# Design review: a helical minibinder for a Nonomuraea anti-sigma factor antagonist

This site on an anti-sigma factor antagonist from Nonomuraea poses a problem of mixed chemistry. Its loops set hydrophobic side chains beside aspartates, while a helical patch sets them beside arginines. A binder has to cover the nonpolar surface while accommodating both kinds of charge.

Target sequence: MSVVNTVPSGEATTTVPPGRATTAARTVVHLSGDVDIFTTARLRRRLINTLTASTGLLVLDLSRVTFCGSGGLGVLIGVQSRAKALGITLALTSLPPHMTRLLRISGLDHRFPIVA

The starting design has 66 residues and meets the site with two helices: PPLSPSTIRRLIRIVLRLMRIFNGFVEDLEEESGGNLSPEEKRIIRIIDRILMVALYILYDELQNN

Co-folded model of the target and the binder:
Amino acid sequence: MSVVNTVPSGEATTTVPPGRATTAARTVVHLSGDVDIFTTARLRRRLINTLTASTGLLVLDLSRVTFCGSGGLGVLIGVQSRAKALGITLALTSLPPHMTRLLRISGLDHRFPIVA
Amino acid sequence: PPLSPSTIRRLIRIVLRLMRIFNGFVEDLEEESGGNLSPEEKRIIRIIDRILMVALYILYDELQNN
């Protein structure tokens, strides 16, 4: 239902390896809260910016996503398309059961590599 | 008697299409308002988005149980 307003929805935090490790390095974005129809634009922009700073692999950690609505699928698809154009792999990790289910229902489970 | 698997799959496809239509409708509303939808309007839209997602999950659970 409603999101508790003490924690912003659609938050993303980025983990980027420090120093000279650029080629095999992976960037991890930790999503949390509700990914709803209104957080879509901010989330898309954040992910695209992170992609352009990434080398080779961007991993989305979905462990703290409490809700993913219709806009969230669109963000995943759009960011995946951009990653492909940049030669970057977009992968998902730590999917809650509701996210696994959503991807299966939508026919998108084969579209995203799932990593440990 | 429960709905057939083929009927349930058809209903799932309909809900997925409704979700796409709804997303487009909200996009249009945000453009018309200059991004200034009221808190009440946003609340109603979030409720509708959640109802669509619940319908999708209920249909999927029904498919798995039949």

All structures here are computed, and every outcome reflects a predicted interface rather than a measured affinity. Each variant is compared with the incumbent, the best design so far, and its changes are carried forward only if it takes that place. Residue numbers refer to the binder unless marked as the target's.

## 1. L37I/K42Y

L37I/K42Y is expected to hurt badly. Loop residue L37 only grazes target F38, while K42 in helix 2 lies against that ring. The variant cannot be placed reliably on the target. Tyrosine may fit less easily than flexible lysine, but the two changes cannot be separated.

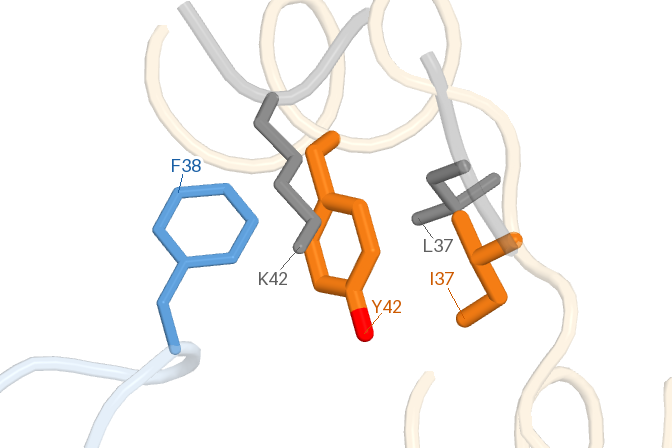
K42Y and L37I near target F38, with old side chains in gray, new ones in orange and target residues in blue. Here and below, any dashes link polar atoms that lie close in one sampled model; the description keeps to bonds found in a majority of the models.

## 2. R46K/M53K

This helix 2 pair, R46K/M53K, is expected to hurt. In the incumbent, R46 forms a salt bridge with target D36, and M53 covers target F67, G69 and L102. No dependable binding mode emerges. Lysine preserves the charge at 46, but at 53 it plausibly brings an unpartnered charge onto nonpolar surface.

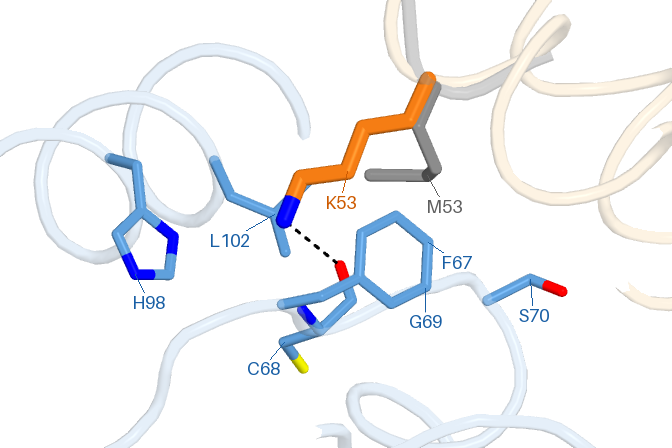
M53K with target F67, G69, L102 and neighbouring residues.

## 3. M53F/D61N

A large setback is expected from M53F/D61N, and the modelled placement becomes uncertain. Phenylalanine stays hydrophobic but may lack methionine's ability to bend between target F67 and L102. Farther along helix 2, asparagine removes the charge that pairs D61 with target R101. Neither effect is isolated.

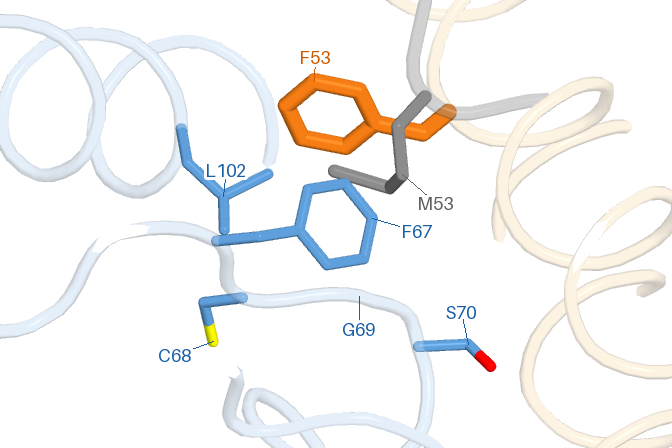
M53F with target F67, G69, L102 and nearby residues.

## 4. V26T/L56V

V26T/L56V is expected to hurt. Position 26 in helix 1 still touches target I37 and F38, and position 56 in helix 2 still touches target I105. With those contacts intact, the cost may lie in their quality: threonine adds a hydroxyl beside hydrophobic groups, and valine offers less surface than leucine.

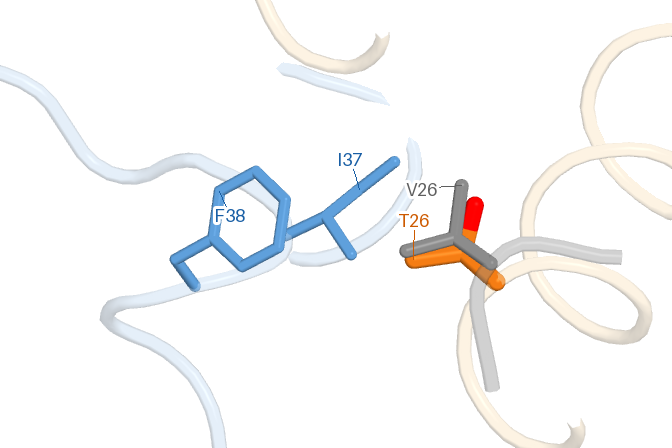
V26T beside target I37 and F38.

## 5. M19K/K42Y

Together, M19K/K42Y are expected to hurt severely. M19 in helix 1 rests on target S70, and K42 on target F38, but the variant finds no convincing position. K42Y has now appeared in two such variants, which casts suspicion on it without clearing the new charge at 19.

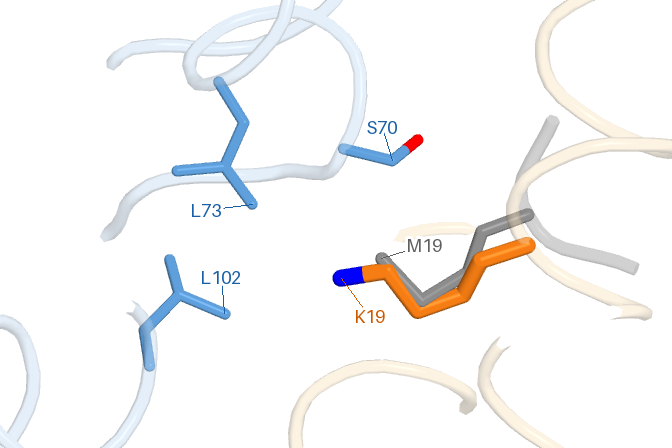
M19K with target S70, L73 and L102.

## 6. R46L/Y57T

R46L/Y57T is expected to do considerable harm. Leucine cannot reproduce the R46 salt bridge to target D36. Threonine lacks the ring with which Y57, in helix 2, covers target R101 and I105 and reaches the backbone of target H98. Either loss could explain why the complex is no longer modelled with confidence.

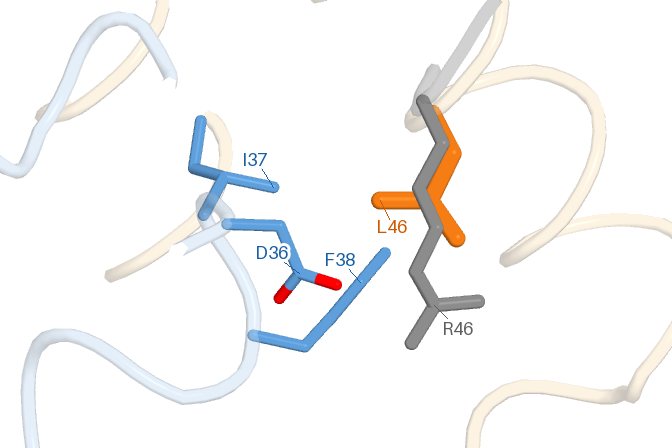
R46L near target D36, I37 and F38.

## 7. Y60D/D61A

Y60D/D61A is expected to help greatly, and becomes the incumbent. Near the end of helix 2, Y60 lay against target R101 and I105. D60 keeps the I105 contact and forms salt bridges with target R101 and R104. A61 gives up the old bridge to R101, while Y57 gains a backbone hydrogen bond to that arginine.

In effect, the negative charge moves one position. It appears better placed there, although neither change is tested alone.

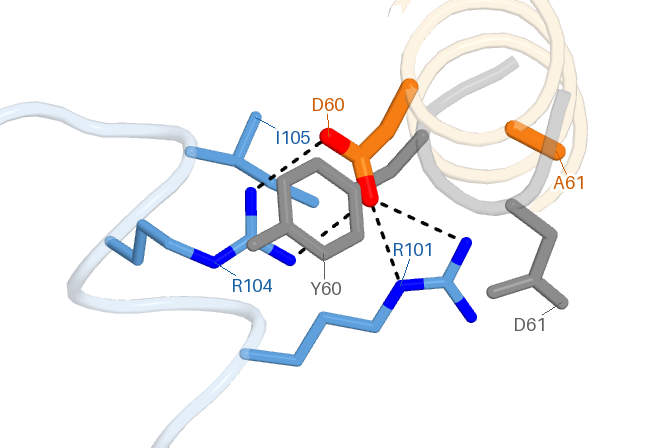
Y60D and D61A facing target R101, R104 and I105.

## 8. D49E/Y57F

With D49E/Y57F, the changes are expected to help, and both are carried forward. In helix 2, D49 hydrogen-bonded to target S70. The longer E49 instead bonds to the backbone of target I37 and lies against target F67 and D36, despite sharing the latter's charge.

F57 loses the hydrogen bond to target H98, keeps its hold on target R101 and I105, and adds target L102. The gain may come from glutamate's reach, the ring's packing, or both.

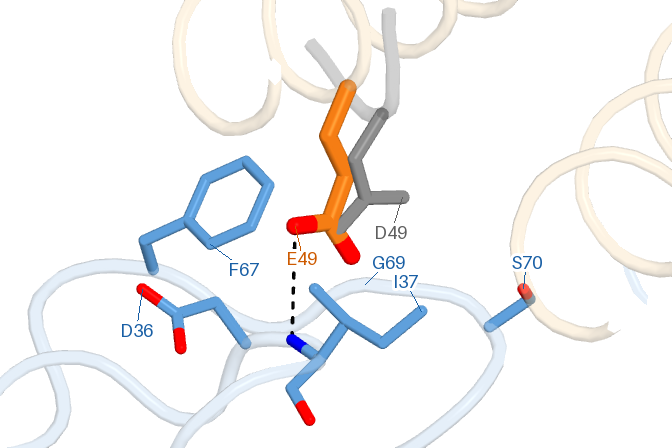
D49E among target D36, I37, F67, G69 and S70.

## 9. F22H/R46G

F22H/R46G is expected to hurt. Position 22 in helix 1 has only marginal contact with the target before and after. Glycine at 46 removes the salt bridge to target D36, and V26, E30 and L37 all lose their packing on target F38. The arginine may help hold this whole region in place.

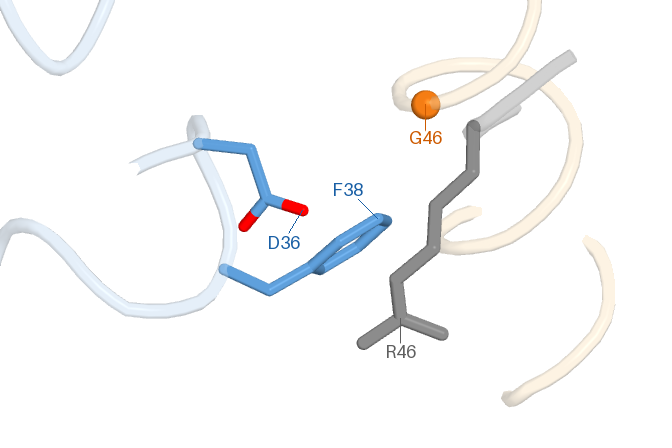
R46G beside target D36 and F38.

## 10. R20H/R50M

The pairing R20H/R50M is also expected to hurt. R20 in helix 1 merely brushes target S70, whereas R50 in helix 2 pairs with target D34 and rests on target F67. Neither replacement keeps a stable contact, and E49 slips off F67 too. Losing R50 seems the likelier cause.

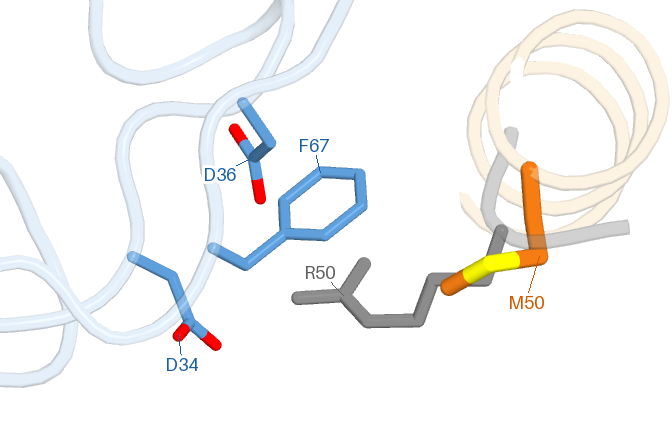
R50M near target D34, D36 and F67.

## 11. E30L/F57I

A steep decline is expected with E30L/F57I. In helix 1, L30 loses most of the packing E30 had on target F38, and V26 also leaves that ring. I57 still touches target R101 but loses the backbone hydrogen bond and target L102 and I105. A short, branched side chain apparently cannot span this patch as a ring does.

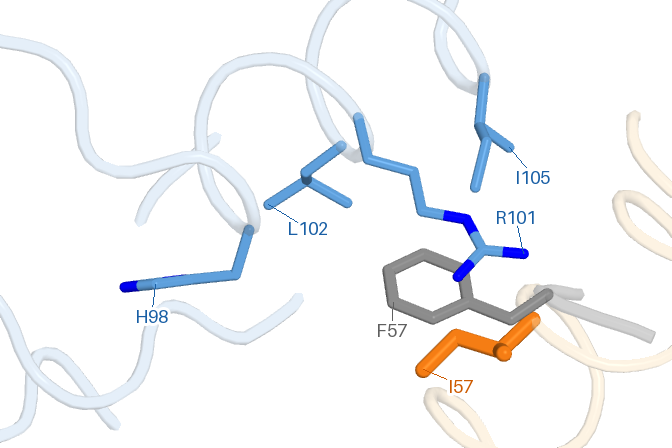
F57I with target H98, R101, L102 and I105.

## 12. R50E/A61R

R50E/A61R is expected to hurt. E50 stays on target F67 but cannot form a salt bridge with target D34, which R46 picks up while leaving target F38. R61, like alanine, hardly meets target R101. Both changes put a charge near like charges on the target, a plausible source of the penalty.

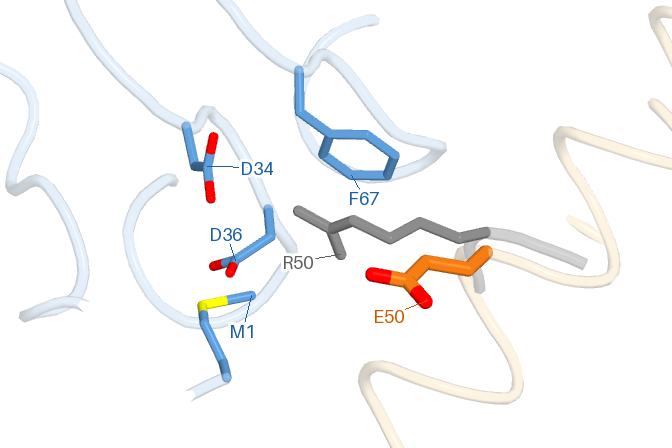
R50E near target D34, D36 and F67.

## 13. I45Y/R50V

On balance, I45Y/R50V is expected to hurt. Tyrosine at 45 in helix 2 packs against target F38, as isoleucine did. V50 retains target F67 but loses the bridge to target D34, and R46 comes off F38. Nonpolar contact alone seems insufficient at 50, while the tyrosine's own effect remains unresolved.

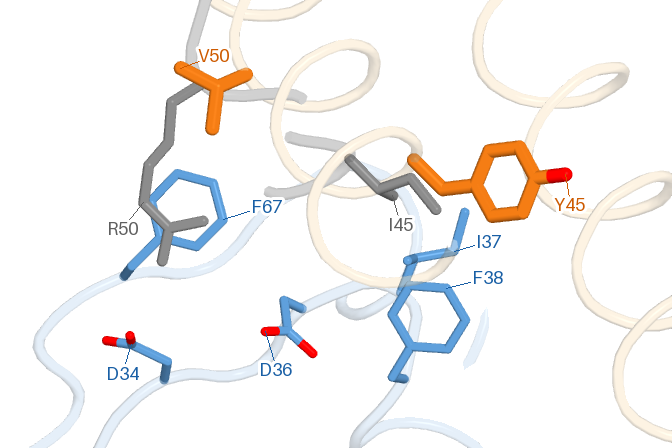
R50V and I45Y with target D34, D36, I37, F38 and F67.

## 14. V26F/R50G

V26F/R50G is expected to hurt substantially. The larger F26 touches target I37 but no longer target F38, and G50 abandons target D34 and F67. A new salt bridge between E27 and target R44 does not compensate. Glycine may also destabilize helix 2.

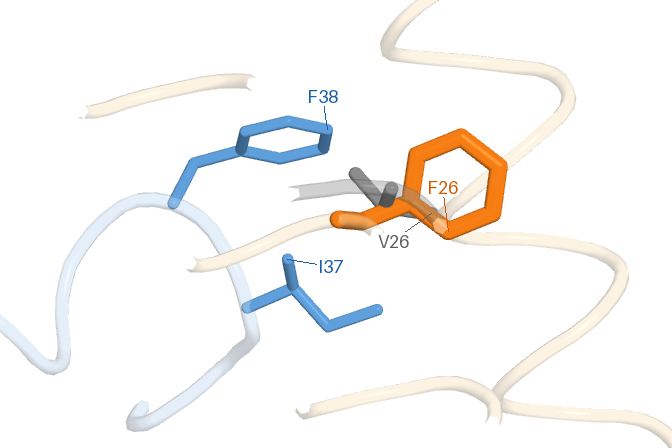
V26F next to target I37 and F38.

## 15. N23S/D60E

Conservative as they look, N23S/D60E are expected to hurt a great deal. In helix 1, S23 replaces glancing contacts with a hydrogen bond to target S70. E60 keeps the bridges to target R101 and R104 and the packing on target I105, and E27 gains a bridge to target R44. These contacts do not explain the decline.

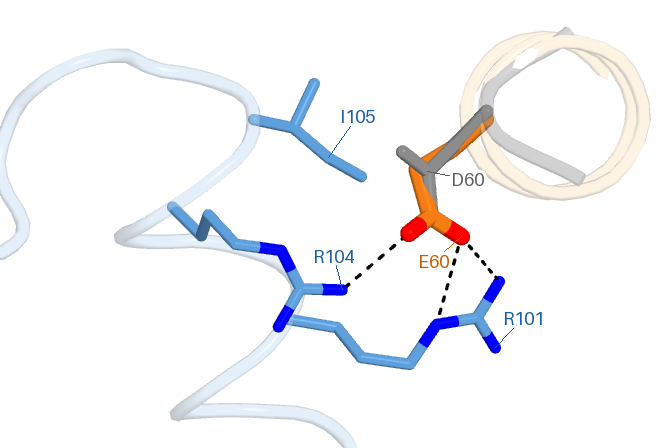
D60E facing target R101, R104 and I105.

## 16. I45Q/E49L

Expected harm from I45Q/E49L is large, and the variant has no trustworthy placement. Glutamine puts a polar group where I45 meets target F38. Leucine removes any repulsion between E49 and target D36, but its side chain cannot hydrogen-bond to the backbone of target I37. Either mismatch could be responsible.

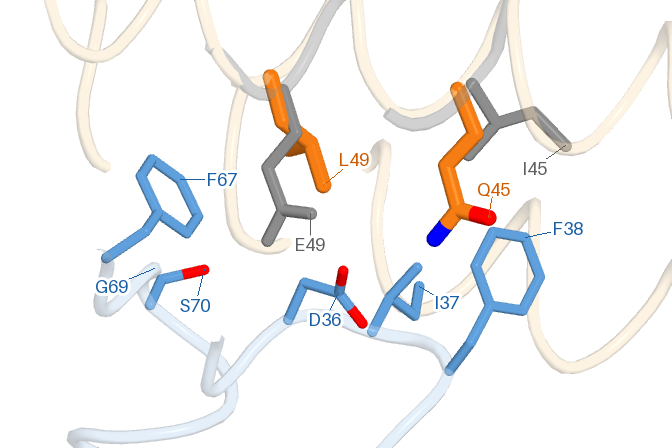
E49L and I45Q laid onto the earlier design's pose, with target D36, I37, F38, F67, G69 and S70.

## 17. I12P/M19I

Both in helix 1, I12P/M19I are expected to hurt. Position 12 remains at the fringe of target I105, while I19 loses the packing and backbone hydrogen bond that M19 had with target S70. L16 gains contact with target S70, L102 and S106, possibly reflecting a helix distorted by proline.

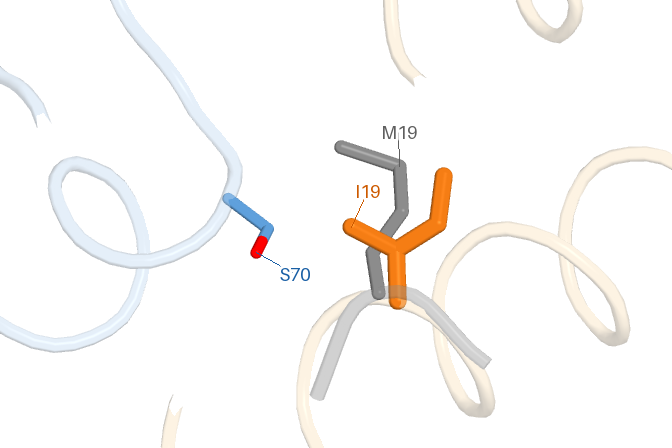
M19I beside target S70.

## 18. N23H/I45Y

N23H/I45Y is expected to help, and takes over as the incumbent. Where asparagine only skimmed the surface, H23 packs on target I37 and T40. Y45 maintains the contact with target F38, and R50 adds a salt bridge to target D36, though M19 loses its packing on target S70.

I45Y also appeared in variant 13, so that decline probably owed more to R50V. How the present gain divides between the two new rings is unknown.

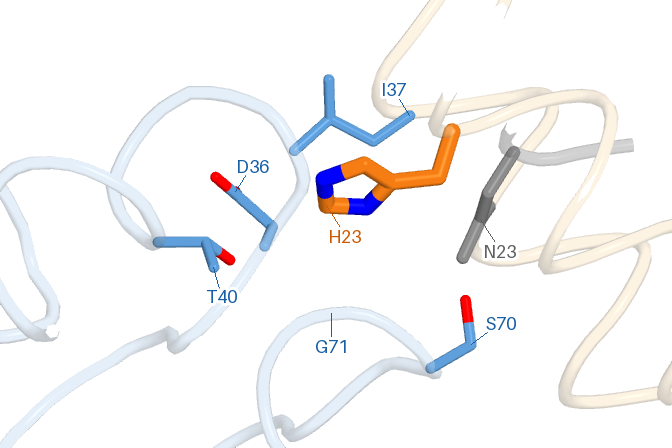
N23H with target I37, T40 and surrounding residues.

## 19. L16T/E49D

L16T/E49D is expected to hurt sharply. Position 16 in helix 1 is peripheral with either side chain. D49 returns to hydrogen bonding with target S70, giving up target F67 and the bond to the backbone of target I37, and R50 loses its bridge to target D36. Together with variant 8, this suggests that glutamate's extra length matters, though neither comparison isolates it.

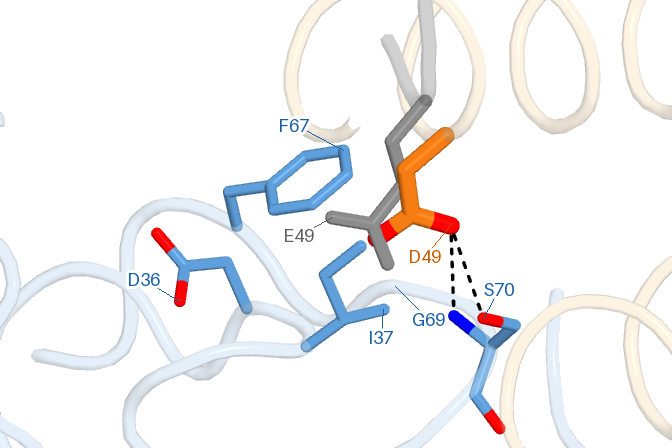
E49D among target D36, I37, F67, G69 and S70.

## What this target wants

The best design overall is variant 18, which carries N23H/I45Y/D49E/Y57F/Y60D/D61A. Its interface is modelled with confidence and is predicted to be far better than the starting one.

Final sequence: PPLSPSTIRRLIRIVLRLMRIFHGFVEDLEEESGGNLSPEEKRIYRIIERILMVALFILDAELQNN

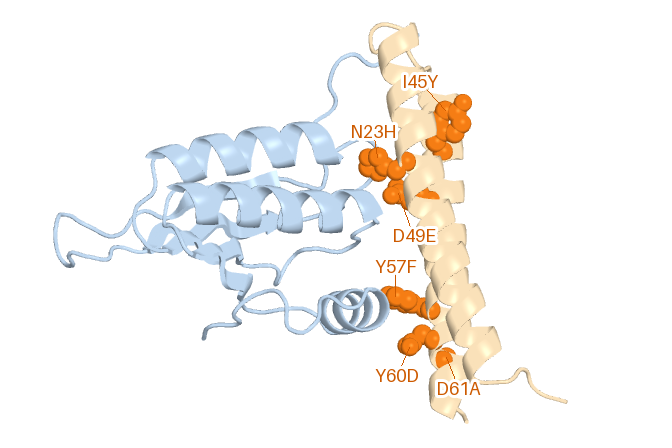
The final complex, with the target in pale blue, the binder in pale orange and side chains that differ from the start as orange spheres.

The predictions favor a helix 2 that matches the target's charges: arginines at 46 and 50 for target D34 and D36, and aspartate at 60 for target R101 and R104. At 49 they favor glutamate, which reaches the backbone of target I37. Between the charged regions, flexible M53, L56 and an aromatic ring at 57 cover target F67, L102 and I105.

Around target I37 and F38, the favored arrangement combines rings at 22, 23 and 45 with compact, nonpolar V26, supported by E30, L37 and K42. M19 stays beside target S70.

The predictions argue against replacing either arginine, putting charge or a rigid ring at 53, removing the ring at 57, or introducing tyrosine at 42. Even exchanging aspartate and glutamate at 49 or 60 calls for caution. Because every variant pairs two changes, these preferences are inferences, firmest where several variants agree, as at 46 and 50.